Q: A loop glutamate on human myosin phosphatase Rho-interacting protein (MPRIP) meets every binding loop of this nanobody. How does the rest of the interface look?

Target: KPIYGGWLLLAPDGTDFDNPVHRSRKWQRRFFILYEHGLLRYALDEMPTTLPQGTINMNQCTDVVDGEGRTGQKFSLCILTPEKEHFIRAETKEIVSGWLEMLMVYPR

Starting nanobody: EVQLVESGGGLVQPGGSLRLSCAASGFDFSDYTMAWYRQAPGKGRELVARIWSAGSTYYADSVKGRFTISRDNAKNTLYLQMNSLRPEDTAVYYCAAKLYNGRFDYTEDAYDYWGQGTLVTVSS

A model of the two together, with the target as the first chain:
Amino acid sequence: KPIYGGWLLLAPDGTDFDNPVHRSRKWQRRFFILYEHGLLRYALDEMPTTLPQGTINMNQCTDVVDGEGRTGQKFSLCILTPEKEHFIRAETKEIVSGWLEMLMVYPR
Amino acid sequence: EVQLVESGGGLVQPGGSLRLSCAASGFDFSDYTMAWYRQAPGKGRELVARIWSAGSTYYADSVKGRFTISRDNAKNTLYLQMNSLRPEDTAVYYCAAKLYNGRFDYTEDAYDYWGQGTLVTVSS
């Protein structure tokens, strides 16, 4: 059951923000849905039946931190999992704050 | 300031056609789910058609095969092509916009913005 969602920008997989070539990469606009069982999935549109582009298992998340220091972008978050780092960015402080509140319950 | 402005309504004979337009401004149109609703005299407002941001559509049974919803994201405009019109299609037609953001329920029809409506009368 979805419990939260919205449009966010997602950095391409494998982006290294210390690499200047990677910093020029276009962030990908995705519709994110958080399900109550801890799956965070993202897709190209807001329909829940759209085939997802990817997922993040928030139950394996180790931290959610402010992303500005790493990304150079306001309203960004870093979601850390054992397998990789995910960088998301919102359009406003209000949007990113709402996402942070929802996602902060997962890190252990 | 958000605006949704419908146009294209009018008087038409049964079997005729009309095309409604809804010009949108003040928000990121391409991210929104858009819909047409209608309200006949003495009745509640009912969904006619919905179009999601990437173009997938839904139609009420009463209009399937006769109406076509579409959007032009470059022009921030929503359309409803109405063919084979019937007297029971007589109603004020409203443009509506919804952004799925924060907590939401896909079964709720609580739209964020509504237009003022355009009158369609189907009569001899």

A: That is Glu46, numbering each chain sequentially, without an antibody scheme. Its loop also offers Asp45, Met47 and Pro48, while nearby target strands present Tyr4, Gly5, Trp7, Arg29 and Phe31. All structures and binding effects here are computed, not measured, and may be mistaken.

Q: The first step puts valine in place of Asn101 in the binder's CDR3, where asparagine only grazes the target's Gly5, Gly6 and Ile95. What happens?

A: The substitution is predicted to be very harmful, and no reliable binding arrangement emerges. This position may need a polar group, which valine lacks. The starting design remains the parent sequence, on which the next step builds.

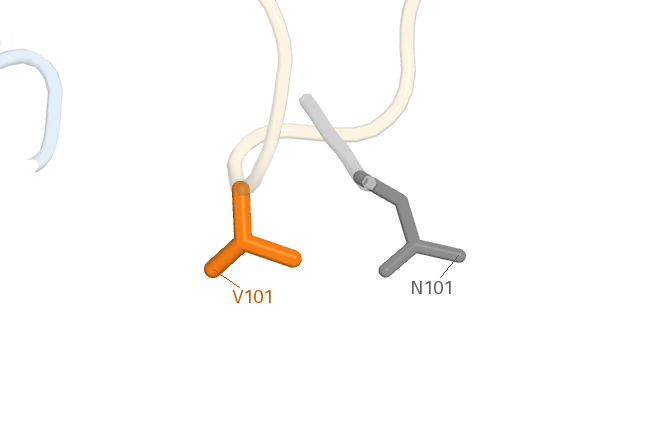
Valine (orange) in place of Asn101 (gray), with the old binder overlaid on the new pose and no target residue (blue in close-ups) near enough to draw. Dashes in these pictures mark polar contacts in a single prediction; the text follows the consensus of the predictions, so the two can differ.

Q: What about lysine in place of Ala54, a CDR2 residue resting against the target's Asp45?

A: That is predicted to be neutral, so the parent sequence stays. Lysine also rests against Asp45, without forming a salt bridge. Elsewhere, binder Trp52 gains contact with target Pro48, and binder Asp28 and Asp31 are no longer near the like-charged target Glu91, but Asp31 loses its hydrogen bond to target Trp7. These changes may cancel out.

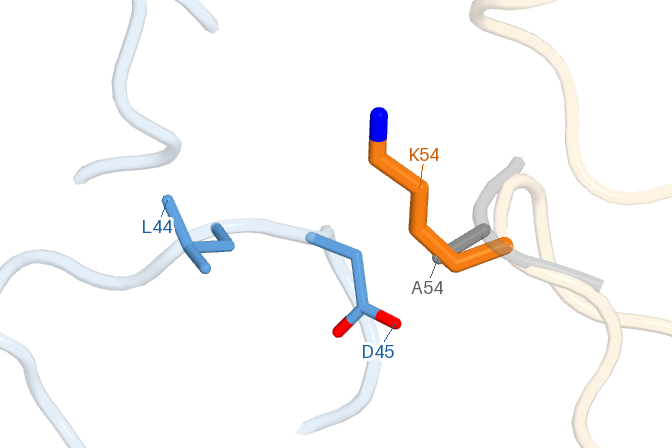
Lysine in place of Ala54, with target Leu44 and Asp45.

Q: And threonine in place of Asn101, the residue skimming target Gly5, Gly6 and Ile95?

A: This step is predicted to be helpful and gives the new parent sequence. Threonine only brushes the glycines, while binder Thr33 gains a backbone hydrogen bond to target Glu46. Since threonine is shaped much like valine, its hydroxyl probably makes the difference, though no partner for it is evident.

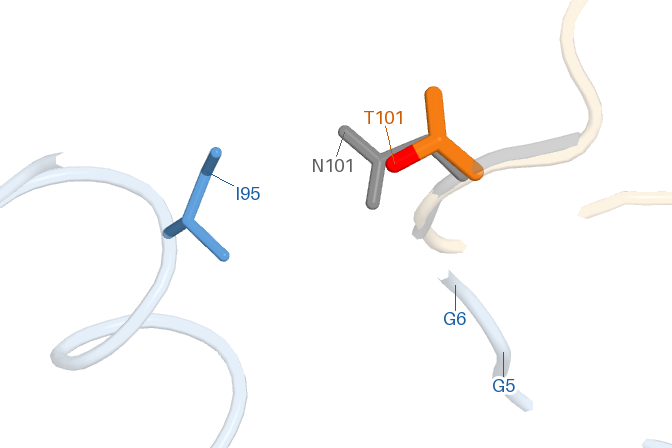
Threonine in place of Asn101, with target Gly5, Gly6 and Ile95.

Q: In CDR1, how does histidine in place of Tyr32 fare? The tyrosine has only glancing contact with target Glu46.

A: It is predicted to destabilize the complex greatly, leaving no trustworthy model of binding. So faint a contact does not explain this; perhaps the tyrosine supports the binder's own loops.

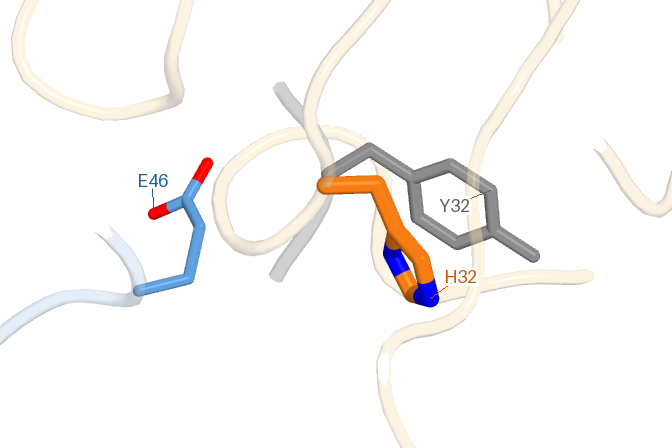
Histidine in place of Tyr32, with target Glu46.

Q: Next door, binder Thr33 hydrogen-bonds to target Glu46 through both backbone and side chain. What does histidine in place of Thr33 do?

A: The change is predicted to be strongly deleterious, and the binder's placement becomes uncertain. A bulky ring probably cannot reproduce the short reach of a hydroxyl to that carboxylate. Threonine stays.

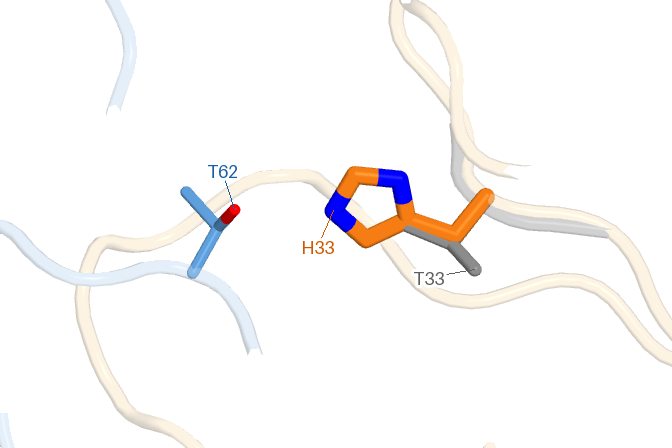
Histidine in place of Thr33, with target Thr62 and the old binder overlaid on the new pose.

Q: Back in CDR2, what follows from threonine in place of Ala54, against target Asp45?

A: Here threonine is predicted to be very harmful, with no dependable structure for the complex. Size alone is an unlikely cause, because lysine is tolerated. Threonine branches right beside the backbone, which may crowd or strain this turn.

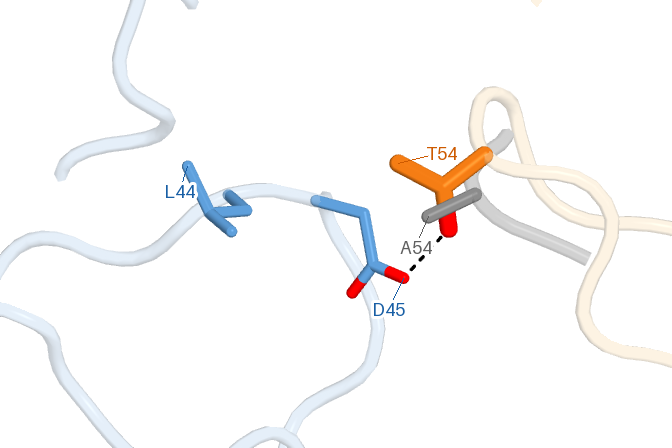
Threonine in place of Ala54, with target Leu44 and Asp45.

Q: And glycine in place of Ala54, removing the methyl group beside target Asp45?

A: Glycine is predicted to stabilize the complex, and it joins Thr101 in the parent sequence. Its backbone now hydrogen-bonds to Asp45, where alanine simply made contact. Glycine's flexibility plausibly lets the turn face the acidic residue.

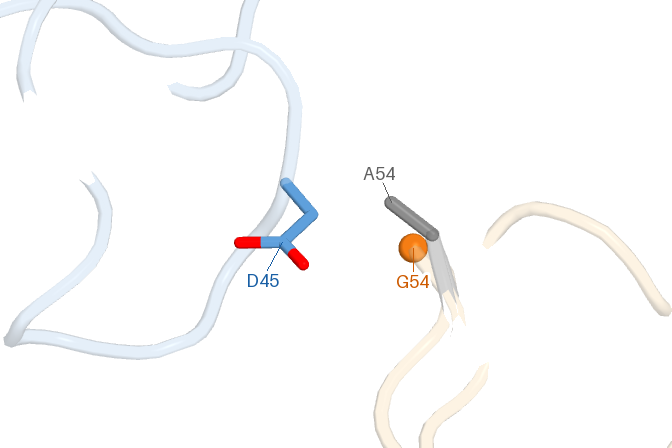
Glycine in place of Ala54, with target Asp45.

Q: In CDR3, Phe104 now lies against target Gly5 and Phe31. What about tyrosine in place of Phe104?

A: It is predicted to be strongly deleterious and is dropped. Yet tyrosine touches target Pro2, Ile3, Tyr4, Phe31, Ile33 and Pro48, and hydrogen-bonds to the backbones of Ile3 and Glu46. Meanwhile, binder Trp52 loses target Pro48, and binder Arg103 loses target Tyr4 and Met102. Accommodating the hydroxyl may shift the binder at its neighbors' expense, so added local contacts can mislead.

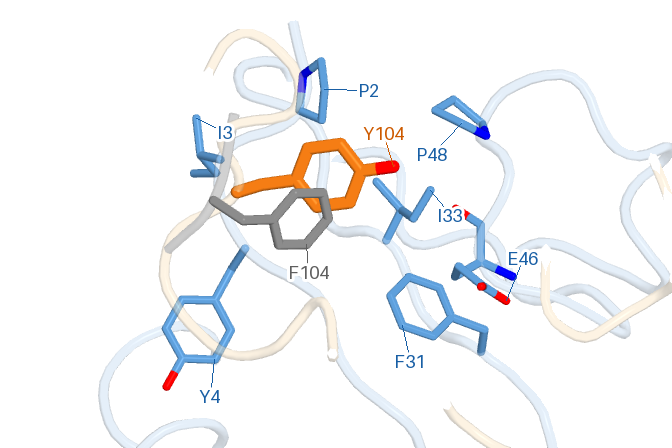
Tyrosine in place of Phe104, with target residues including Ile3, Phe31 and Glu46.

Q: What if the ring on target Gly5 and Phe31 goes, with methionine in place of Phe104?

A: This is predicted to destabilize the complex severely, and no convincing bound arrangement remains. Methionine is hydrophobic, but may be too flexible to seat the loop.

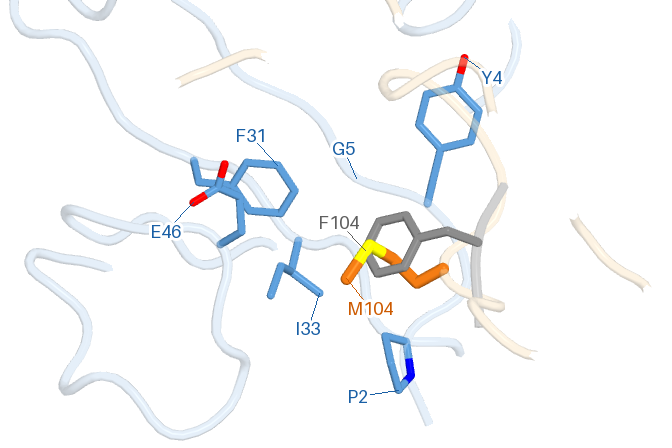
Methionine in place of Phe104, with target residues including Tyr4, Gly5 and Phe31.

Q: Tyr100, also in CDR3, leans on target Phe31 and Glu46. How does tryptophan in place of Tyr100 compare?

A: The larger ring is predicted to be very harmful, so tyrosine stays. Tryptophan keeps the same partners, and binder Phe104 gains contacts with target Pro2 and Ile3. However, binder Thr33 and Gly54 lose their backbone hydrogen bonds to target Glu46 and Asp45, and binder Trp52 leaves target Pro48. The extra bulk may lever CDR1 and CDR2 away from the acidic loop.

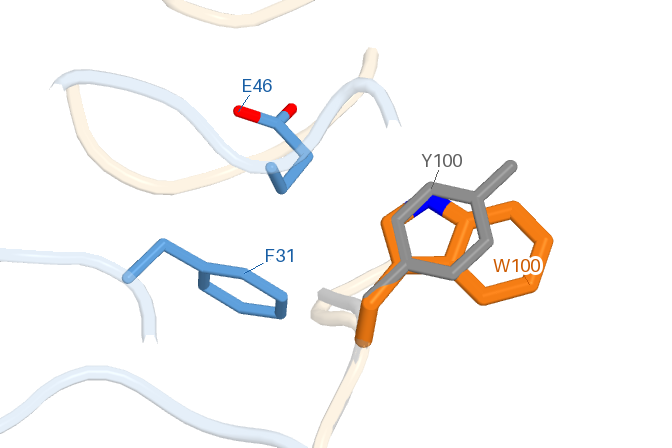
Tryptophan in place of Tyr100, with target Phe31 and Glu46.

Q: And isoleucine in place of Phe104, again replacing the ring on target Gly5 and Phe31?

A: That substitution is predicted to be beneficial and enters the parent sequence. Isoleucine keeps Gly5, gives up Phe31, and settles against target Pro2, Tyr4 and Ile33. This largely nonpolar patch seems to suit a compact side chain that is stiffer than methionine and has no hydroxyl to accommodate.

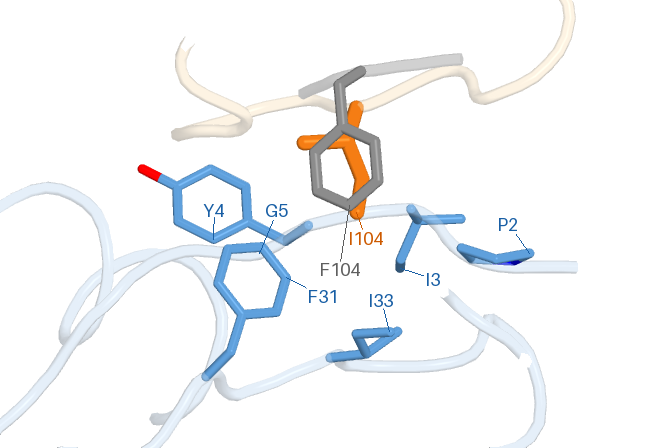
Isoleucine in place of Phe104, with target residues including Pro2, Tyr4, Gly5 and Ile33.

Q: Ser53 in CDR2 hydrogen-bonds to target Glu46 through backbone and side chain. What comes of arginine in place of Ser53?

A: Despite the complementary charge, arginine is predicted to be highly deleterious. The binder cannot be placed reliably, perhaps because so long a side chain has no room where serine fits.

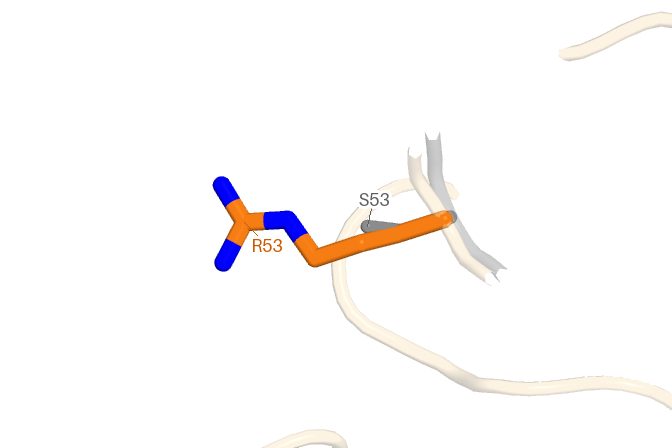
Arginine in place of Ser53, with the old binder overlaid on the new pose and no target residue near enough to draw.

Q: What about histidine in place of Tyr106? This CDR3 tyrosine contacts target Pro2, Ile33 and Pro48, and hydrogen-bonds to the Glu46 backbone.

A: The step is predicted to destabilize the complex greatly, leaving its geometry unresolved. Histidine is shorter and more polar, so it probably cannot both cover that patch and reach the backbone.

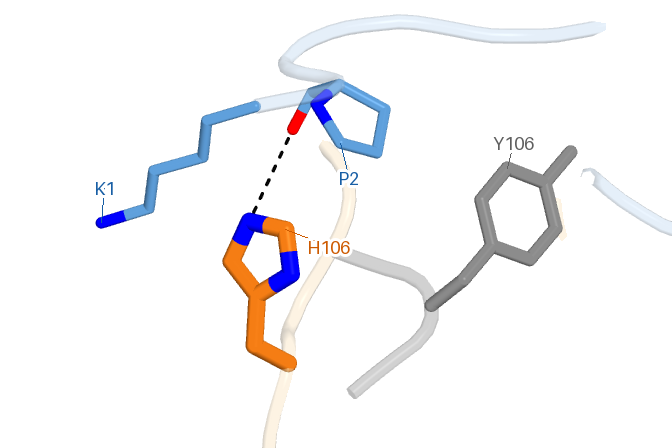
Histidine in place of Tyr106, with target Lys1 and Pro2 and the old binder overlaid on the new pose.

Q: And glycine in place of Ser53, the serine bonded to target Glu46?

A: It is predicted to be very harmful, with no credible bound structure. Taken with arginine, this suggests the position needs both small size and a hydroxyl for Glu46.

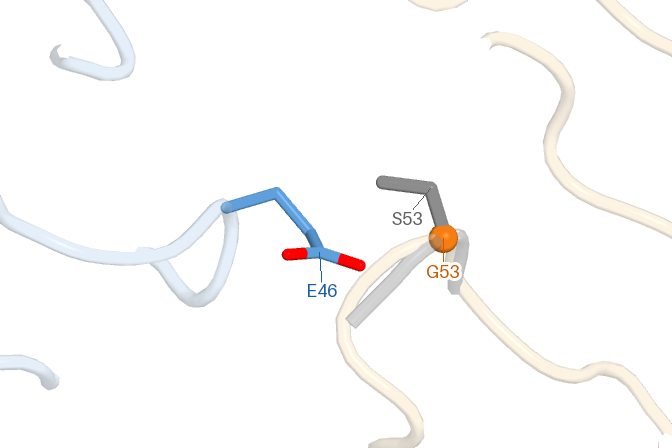
Glycine in place of Ser53, with target Glu46.

Q: Which design comes out best overall?

A: The one with glycine in place of Ala54, threonine in place of Asn101 and isoleucine in place of Phe104. Together they are predicted to stabilize the complex greatly relative to the start, with a confidently modelled interface.

Final nanobody: EVQLVESGGGLVQPGGSLRLSCAASGFDFSDYTMAWYRQAPGKGRELVARIWSGGSTYYADSVKGRFTISRDNAKNTLYLQMNSLRPEDTAVYYCAAKLYTGRIDYTEDAYDYWGQGTLVTVSS

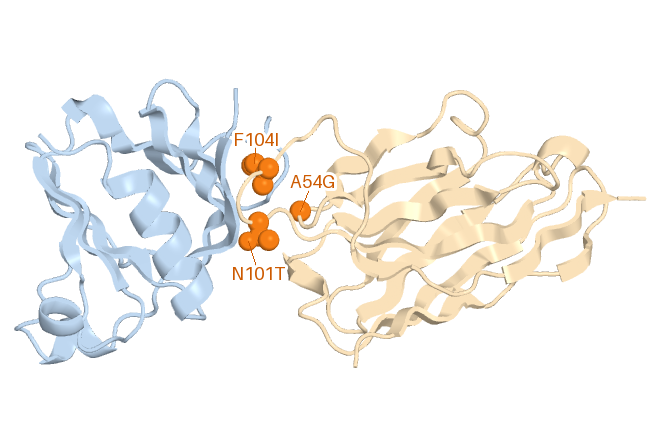
The whole final complex, with the target pale blue, the binder pale orange and the side chains that differ from the start as orange spheres.

Q: So what does this target want from a binder?

A: The predictions favor small hydrogen-bonding residues around its acidic loop: binder Thr33 and Ser53 at Glu46, and Gly54 at Asp45. Binder Trp52, Tyr100 and Tyr106 surround that loop with aromatic rings. Along the target's strands, they favor a small polar threonine at binder position 101 and a compact hydrophobic isoleucine at 104. Binder Asp31 pairs with target Arg29, and binder Gly102 bonds backbone to backbone with target Gly5, although these, like Trp52, are never varied.

They disfavor histidine at binder positions 32, 33 and 106, arginine or glycine at 53, threonine at 54, tryptophan at 100, valine at 101, and tyrosine or methionine at 104. Above all, they favor preserving the close fit around the target's Glu46 over adding bulk or charge.